# A nanobody interface with an XRE family transcriptional regulator

Target, an XRE family transcriptional regulator or one domain of it: MKTAIDERILSLPRYLKKNGKIKRIQEFYDEVGISKQRFNKIKKQDISDINAHFTVEQIHKIGKAYDIDFNWIFGRADAEIKTKSKQ

Starting binder, a 121-residue nanobody (VHH): QVQLQESGGGLEQPGGSLRLSCATSGVISDFDVVGWYRQAPGKQRELVATFLDEDTTEYADFVEGRFTISRDNAKNTVYLQMNGLRPEDTAVYYCHARLRPPFLPRSLHYWGQGTQVTVSS

Co-folded model of the target and the binder:
């Protein structure tokens, strides 16, 4: 069962690579503390009957490591994918 | 809008081979999932083989090593090499792609029109 939070995080490795924030997708897996196999299991949640999700600790690592706005990750209206917002 | 077009189906004898092709109008490396499903008459559509990323594939158990999925990024085409064909492989084979836009919390799914594979006993 997919969630908007998982969908946003699943989009990040390609986005980060295209924008020069990482050179290899493996860097994302290492930083988040997730295996490629586990990431792909979460990726399959809308094409199979998989109930796998990112953990709160993984979400926290993503926001800290790449300065991703937590408001964007959690789907607050009008947030954009970008580095951590200025408060 | 992504369009998918399958080709390469046909009639084959048991033990024979076919190679299916799926040409995409999009950039194939932008898909986070691209692969093949099949649907036999009276059955539900089922996964045959798919890429989960450029280097990771998944096959259904019934494939039993007989089929190989591959891709040509320069041609935006995905292939299914089918060897050791059996009558139970008879089905319409569909190309499937999933695009996950980085700005939206949802996936977009695209399907081809299908190509018939028939294996006569």
């Amino acid at each position: 069962m997919k969630t908007a939070i998982d969908e946003r995080i699943l989009s990040l490795p390609r986005y980060l690579k295209k924008n020069g924030k990482i050179k290899r997708i493996q860097e994302f897996y290492d930083e988040v503390g997730i295996s490629k196999q586990r990431f792909n299991k979460i990726k399959k949640q809308d094409i199979s009957d998989i109930n796998a999700h990112f953990t709160v600790e993984q979400i926290h690592k993503i926001g800290k490591a790449y300065d991703i706005d937590f408001n964007w990750i959690f789907g607050r209206a009008d947030a954009e994918i970008k580095t951590k917002s200025k408060q | 809008q992504v369009q998918l077009q399958e080709s390469g189906g046909g009639l084959e004898q048991p033990g024979g081979s076919l190679r299916l092709s799926c040409a995409t109008s999009g950039v194939i490396s932008d898909f986070d999932v691209v692969g093949w499903y099949r649907q036999a008459p009276g059955k539900q559509r089922e996964l045959v083989a798919t890429f989960l990323d450029e280097d990771t594939t998944e096959y259904a158990d019934f494939v039993e090593g007989r089929f190989t999925i591959s891709r040509d990024n320069a041609k935006n085409t995905v292939y299914l090499q089918m060897n050791g064909l059996r009558p139970e492989d008879t089905a319409v084979y569909y190309c499937h792609a999933r695009l996950r836009p980085p700005f939206l919390p949802r996936s977009l799914h695209y399907w081809g029109q299908g190509t018939q594979v028939t294996v006569s006993s």

The site is a largely helical surface of the target. It mixes basic residues (including Arg14, Lys18, Lys36, Lys43 and Lys44) with acidic Glu7 and Asp46 and with aromatic and aliphatic side chains.

All structures and binding outcomes here are computed, and none is measured experimentally. Numbering is sequential along each chain rather than by an antibody scheme. Mutations are always in the binder, and each variant is built on and compared with the baseline, the best design so far.

## CDR3 and CDR2

With p.Pro102Thr in CDR3, predicted association with the target deteriorates. Neither this variant nor the starting binder docks in a reliable orientation, so contacts cannot explain the difference.

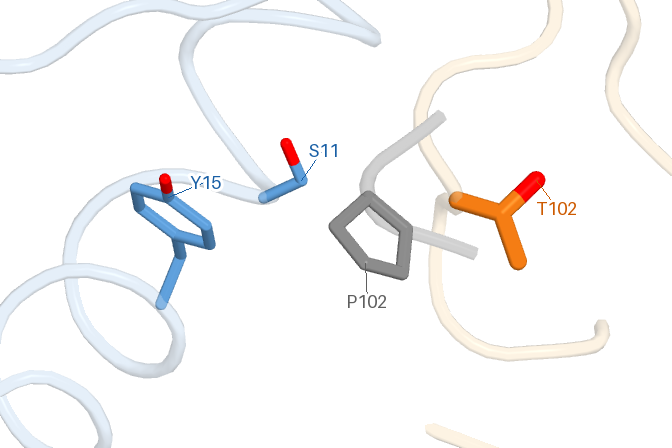
The p.Pro102Thr mutation with target Ser11 and Tyr15, showing the old side chain in gray, the new one in orange and target residues in blue. Dashes in these pictures mark polar contacts in a single prediction; only those that persist from model to model count as bonds in the text.

Introduced into CDR3, p.Ser107Arg compromises predicted affinity. It adds bulk and positive charge, but the placement stays too uncertain to show why that is unfavorable.

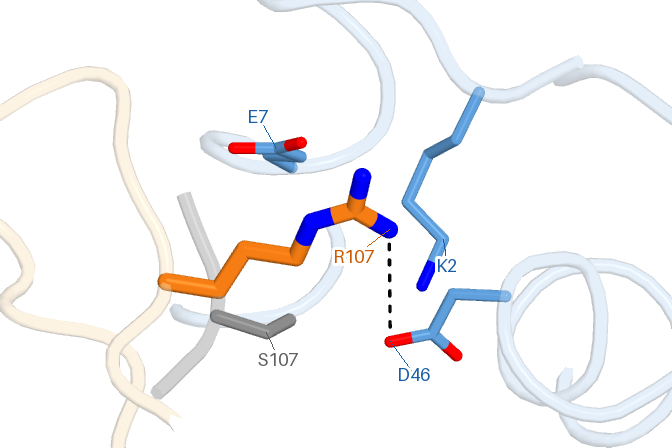
The p.Ser107Arg mutation with target Lys2, Glu7 and Asp46.

With p.Leu52Arg/p.Asp53Lys/p.Arg100Thr/p.His109Tyr, spanning CDR2 and CDR3, modelled binding comes out weaker than for the baseline. Docking is again unresolved. Making CDR2 more positive may suit this basic target poorly, although no single mutation can be blamed.

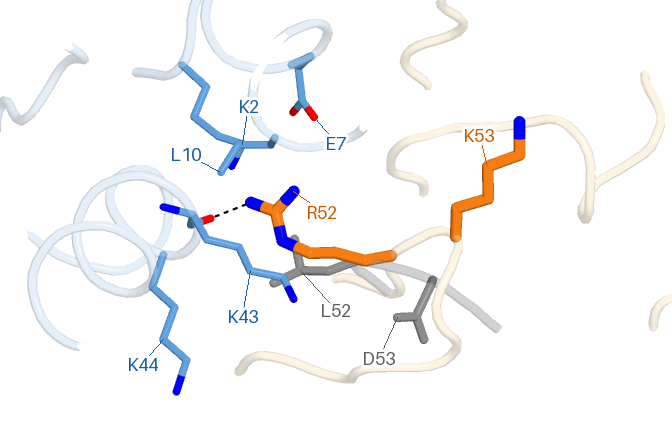
The p.Leu52Arg/p.Asp53Lys mutations with target Lys2, Glu7, Leu10, Lys43 and Lys44, the old binder overlaid on the new pose.

With p.Pro101His in CDR3, predicted association improves greatly. A well-defined complex emerges, in which binder His101 rests against target Tyr15. Histidine offers a flat, polar ring, and removing proline frees the backbone, so either may help the loop settle. This variant becomes the baseline.

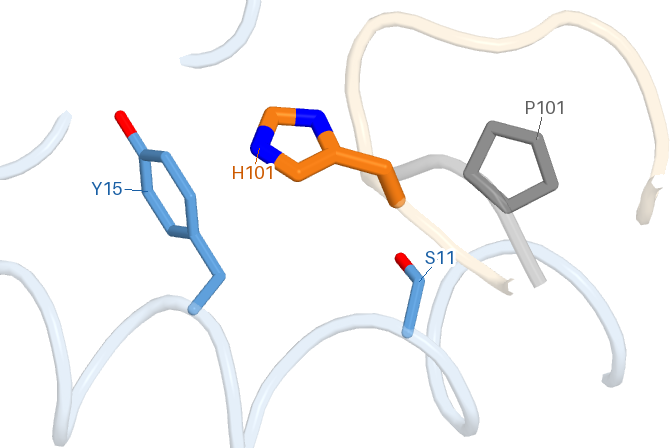
The p.Pro101His mutation with target Ser11 and Tyr15.

Introduced into CDR3, p.Arg106Phe severely compromises predicted affinity. Binder Arg106 has no persistent partner, and phenylalanine only grazes target Glu7. The losses lie elsewhere: binder Ser29 gives up its backbone hydrogen bond to target Arg14, and binder Val33 and His101 no longer lie against target Lys43 and Tyr15, respectively. This suggests an indirect effect on how the loops sit.

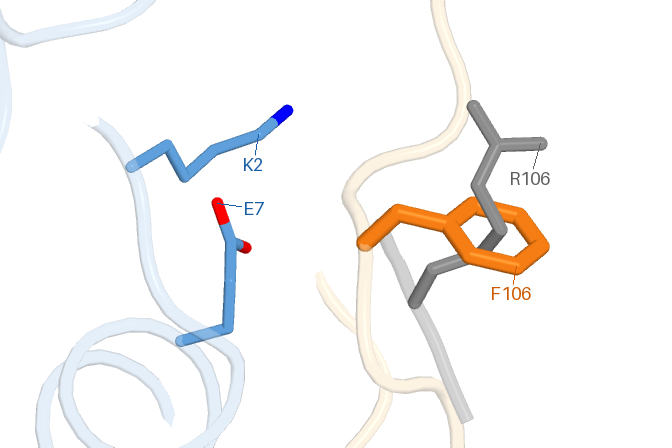
The p.Arg106Phe mutation with target Lys2 and Glu7.

## CDR1, CDR2 and the basic face

With p.Asp30Glu/p.Asp32Glu/p.Asp53Gln/p.Ser107His, which touches all three loops, modelled binding is far weaker than for the baseline. Beforehand, binder Asp30 pairs with target Lys18, and the backbones of binder Asp30 and Asp32 hydrogen-bond to target Arg14 and Lys43, respectively. Binder Asp53 engages target Lys36 and Asn40, while binder Ser107 contributes little. The variant has no dependable docking mode. Lengthening or neutralizing the aspartates may upset this network, but the effects cannot be separated.

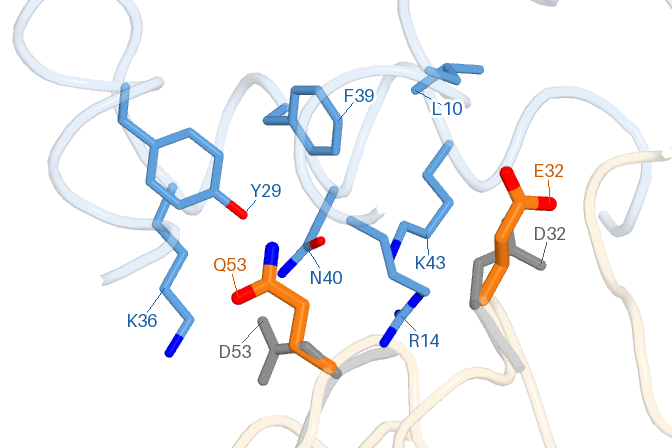
The p.Asp32Glu/p.Asp53Gln mutations with target Leu10, Arg14, Lys36, Asn40 and Lys43, the variant overlaid on the earlier design's pose.

With p.Thr56Glu in CDR2, predicted association deteriorates sharply. Threonine's hydrogen bond to target Lys36 gives way to packing and a salt bridge, but binder Asp53 loses that lysine and pairs with target Arg14 instead. Binder Phe31 loses its backbone bond to target Arg14, and binder Val33 leaves target Lys43. New contacts from binder Asp32 and Ser107 do not compensate. The added carboxylate may compete for a lysine that already has a partner.

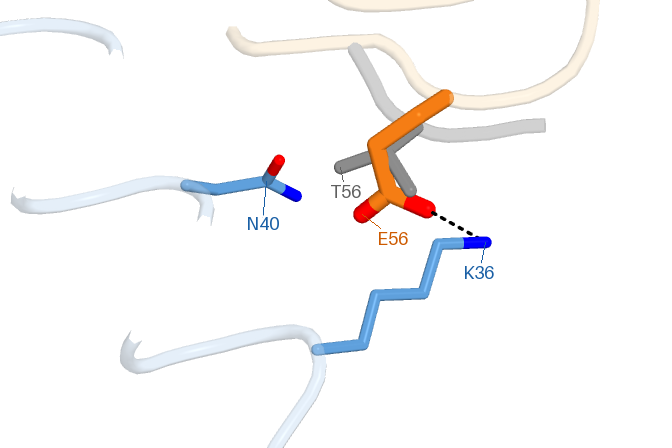
The p.Thr56Glu mutation with target Lys36 and Asn40.

Introduced across the three loops, p.Phe31Leu/p.Leu52Ile/p.Thr57Ala/p.His101Pro gives a much lower predicted affinity. In the baseline, binder Phe31 bonds to target Arg14 through its backbone, and binder Thr57 has no lasting contact. Binder Leu52 lies against target Asn40 and Lys44, with a backbone hydrogen bond to target Lys43. The variant cannot be placed reliably. Restoring proline at binder position 101, which removes the histidine contact with target Tyr15, is a plausible cause, though the other mutations may contribute.

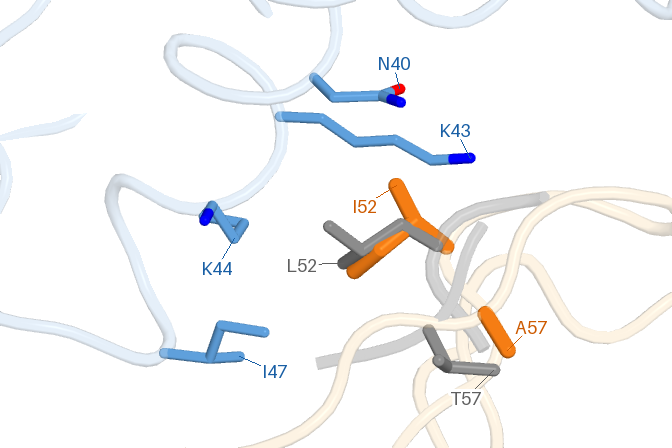
The p.Leu52Ile/p.Thr57Ala mutations with target Asn40, Lys43, Lys44 and Ile47.

With p.Asp30Trp in CDR1, modelled binding comes out weaker than for the baseline. The backbone hydrogen bond to target Arg14 survives, but tryptophan cannot keep the salt bridge to target Lys18. Binder Val33 and Asp53 also lose contacts, while binder Asp32 and Ser107 gain some. Charge appears more useful than bulk here.

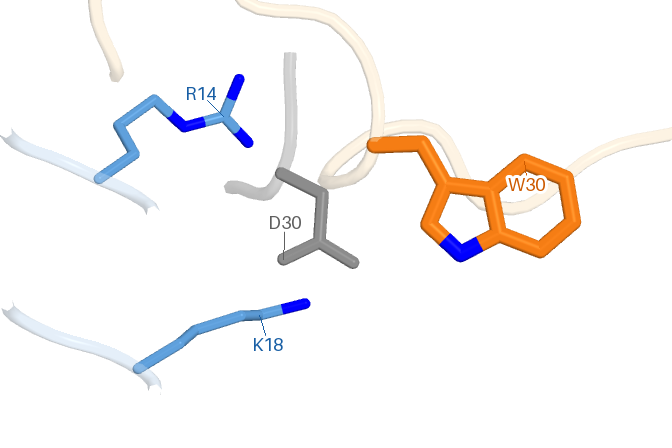
The p.Asp30Trp mutation with target Arg14 and Lys18.

## CDR3 and the neighboring loops

With p.His101Leu in CDR3, predicted association deteriorates. Histidine's packing on target Tyr15 is replaced by a marginal contact with target Ser11. A branched, nonpolar side chain seems a poor substitute in this position.

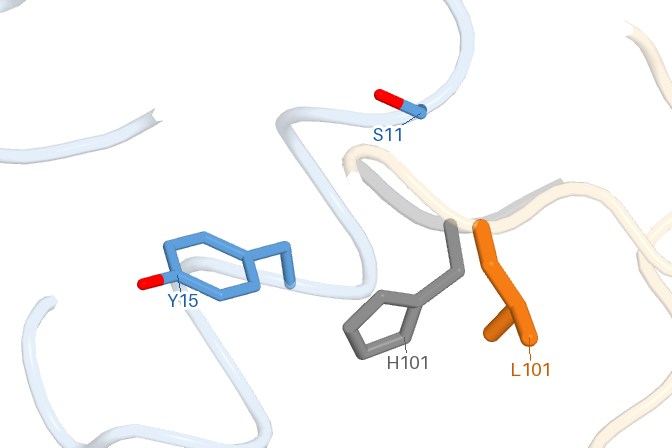
The p.His101Leu mutation with target Ser11 and Tyr15.

Introduced into CDR1 and CDR3, p.Phe31Gly/p.Asp32Tyr/p.Pro102Asn/p.Ser107Val greatly compromises predicted affinity. In the baseline, binder Pro102 nestles among target Ser11, Tyr15, Trp72 and Ile81, while binder Phe31 and Asp32 supply backbone hydrogen bonds. The variant loses a defined orientation. Polar asparagine may fit that largely hydrophobic patch badly and glycine may loosen CDR1, but neither is tested alone.

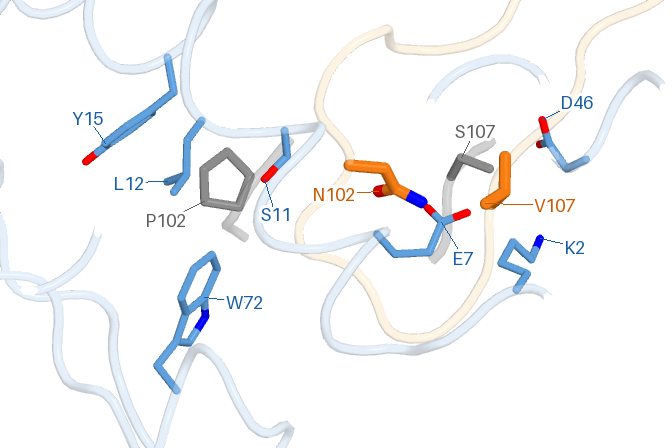
The p.Pro102Asn/p.Ser107Val mutations with target Glu7, Ser11, Tyr15, Asp46 and Trp72, the variant overlaid on the earlier design's pose.

With p.Phe31Leu/p.Glu58Asp/p.Arg98Leu/p.Ser107Pro, spread over all three loops, modelled binding is stronger than for the baseline. Binder Leu31 retains the backbone bond to target Arg14, and binder Asp58 keeps the salt bridge to target Lys44, though not the packing. Binder Leu98 still lies against target Asp46, without arginine's salt bridge to it or hydrogen bond to the backbone of target Lys43. Binder Pro107 packs against target Glu7, which serine only skims.

Elsewhere, binder Asp32 trades its backbone bond for salt bridges to target Arg14 and Lys43, and binder Arg100 approaches the like-charged target Lys2. The new salt bridges may outweigh the losses, but no mutation can be credited individually. All four carry forward in the new baseline.

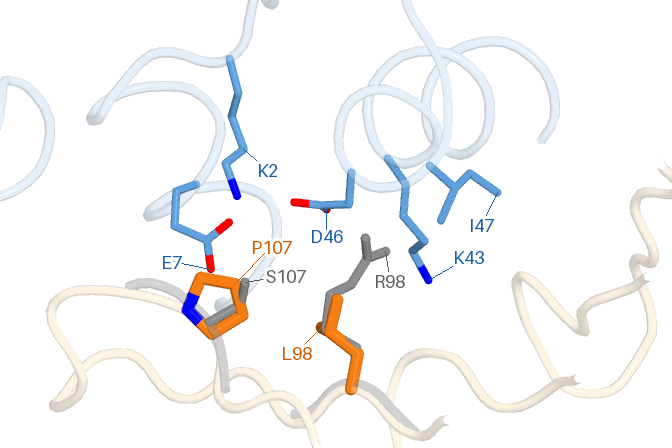
The p.Arg98Leu/p.Ser107Pro mutations with target Lys2, Glu7, Lys43, Asp46 and Ile47.

## Individual side chains around the site

With p.Asp32Gln in CDR1, predicted association deteriorates. Aspartate bridges target Arg14 and Lys43, whereas neutral glutamine only brushes these residues and target Leu10 and Ser11. Binder Arg100 is no longer close to target Lys2, yet any relief from repulsion seems too small to replace the salt bridges.

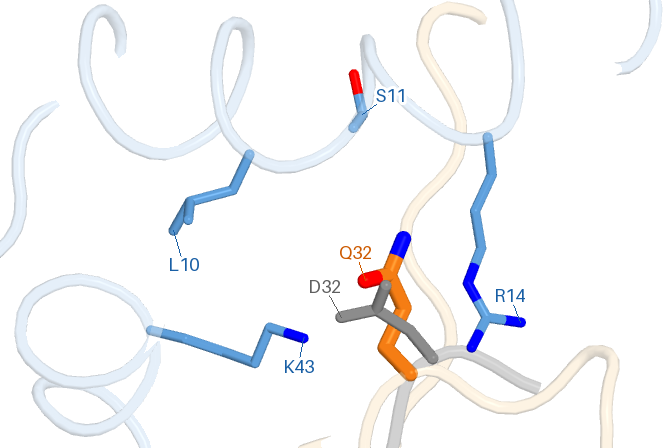
The p.Asp32Gln mutation with target Leu10, Ser11, Arg14 and Lys43.

Introduced into the current CDR3, p.Arg106Phe leaves predicted affinity essentially conserved, and it is not retained. Both side chains make only glancing contact with target Glu7. The same mutation is very costly in the earlier baseline, so its effect appears to depend on the surrounding sequence.

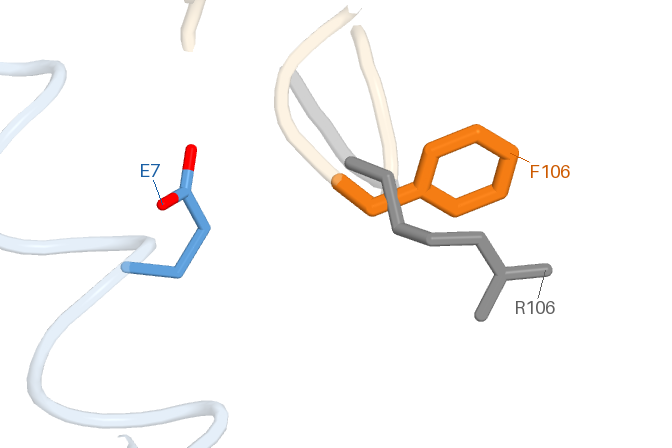
The p.Arg106Phe mutation with target Glu7.

With p.Asp53Thr in CDR2, modelled binding comes out weaker than for the baseline. The salt bridge to target Lys36 and hydrogen bond to target Asn40 give way to faint contacts with those residues and target Lys43. A hydroxyl apparently cannot stand in for the carboxylate.

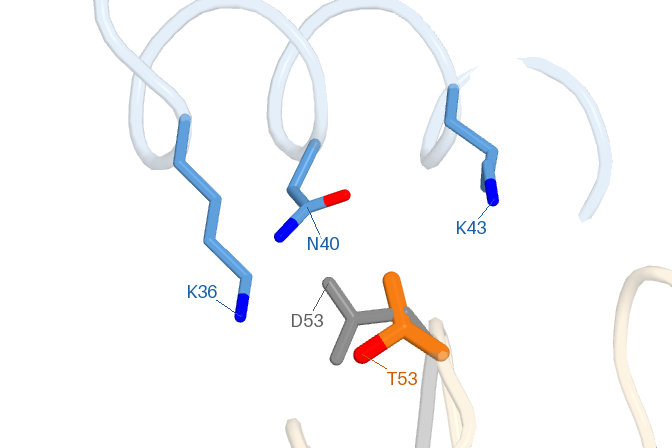
The p.Asp53Thr mutation with target Lys36, Asn40 and Lys43.

With p.Val33Ile in CDR1, predicted association improves. Isoleucine keeps valine's packing against target Lys43 and also reaches target Ile47. The extra carbon probably extends the hydrophobic contact without disturbing nearby charge pairs. This variant becomes the baseline.

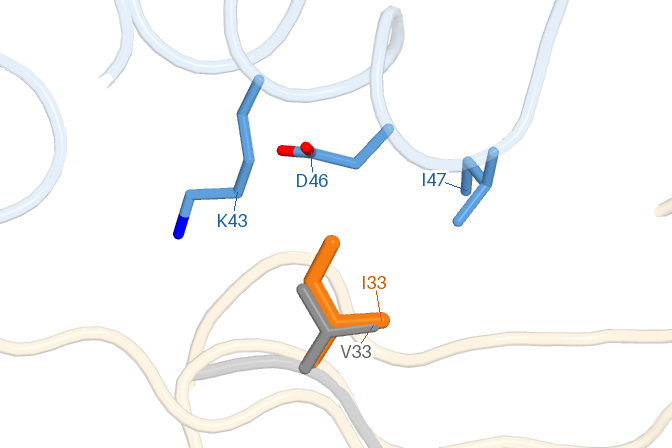
The p.Val33Ile mutation with target Lys43, Asp46 and Ile47.

Introduced into CDR3, p.His101Asn gives a roughly conserved predicted affinity, and the baseline keeps histidine. Like leucine, asparagine loses the packing on target Tyr15 and just reaches target Ser11, so that packing cannot alone explain the results here. Polarity or loop shape may matter, although the two substitutions are made on different baselines.

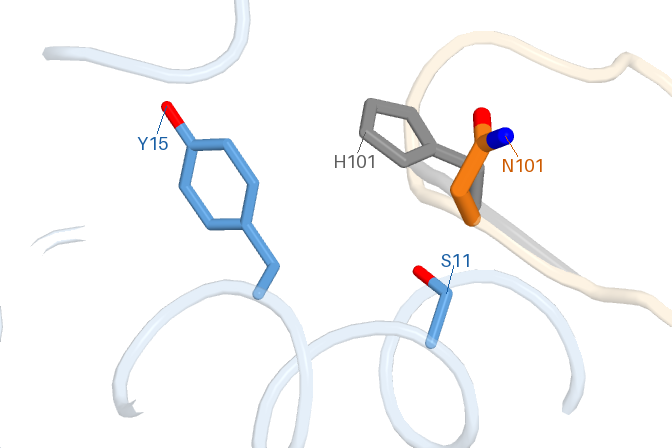
The p.His101Asn mutation with target Ser11 and Tyr15.

## The complete interface

The best design carries p.Phe31Leu/p.Val33Ile/p.Glu58Asp/p.Arg98Leu/p.Pro101His/p.Ser107Pro. Its modelled interface is well defined, and its predicted binding is far stronger than that of the starting binder.

Final binder: QVQLQESGGGLEQPGGSLRLSCATSGVISDLDIVGWYRQAPGKQRELVATFLDEDTTDYADFVEGRFTISRDNAKNTVYLQMNGLRPEDTAVYYCHALLRHPFLPRPLHYWGQGTQVTVSS

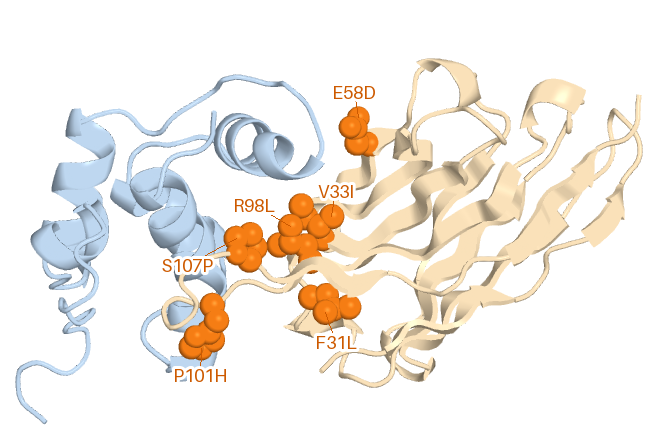
The final complex, with the target in pale blue, the binder in pale orange and side chains that differ from the start as orange spheres.

The predictions favor acidic CDR1 and CDR2 loops against the target's basic face. Binder Asp30 pairs with target Lys18, binder Asp32 with target Arg14 and Lys43, binder Asp53 and Asp55 with target Lys36, and binder Asp58 with target Lys44. Single mutations support the need for charge at binder positions 30, 32 and 53. Backbone hydrogen bonds from binder Ser29 and Leu31 to target Arg14, and from binder Leu52 to target Lys43, complete this network.

Close packing is also favored, notably isoleucine at binder position 33 against target Lys43 and Ile47. In CDR3, binder Pro102 occupies the patch around target Tyr15 and Trp72, with binder Phe103 alongside. Binder position 101 is best served by histidine or asparagine, rather than proline or leucine. Binder Arg100 pairs with target Glu7 and Asp46, while binder Pro107 and Leu98 pack against those residues, respectively.

The predictions disfavor neutralizing the paired aspartates, replacing binder Pro102, and placing arginine at binder position 107. They also disfavor glutamate at binder position 56, where a new salt bridge comes at the expense of existing contacts.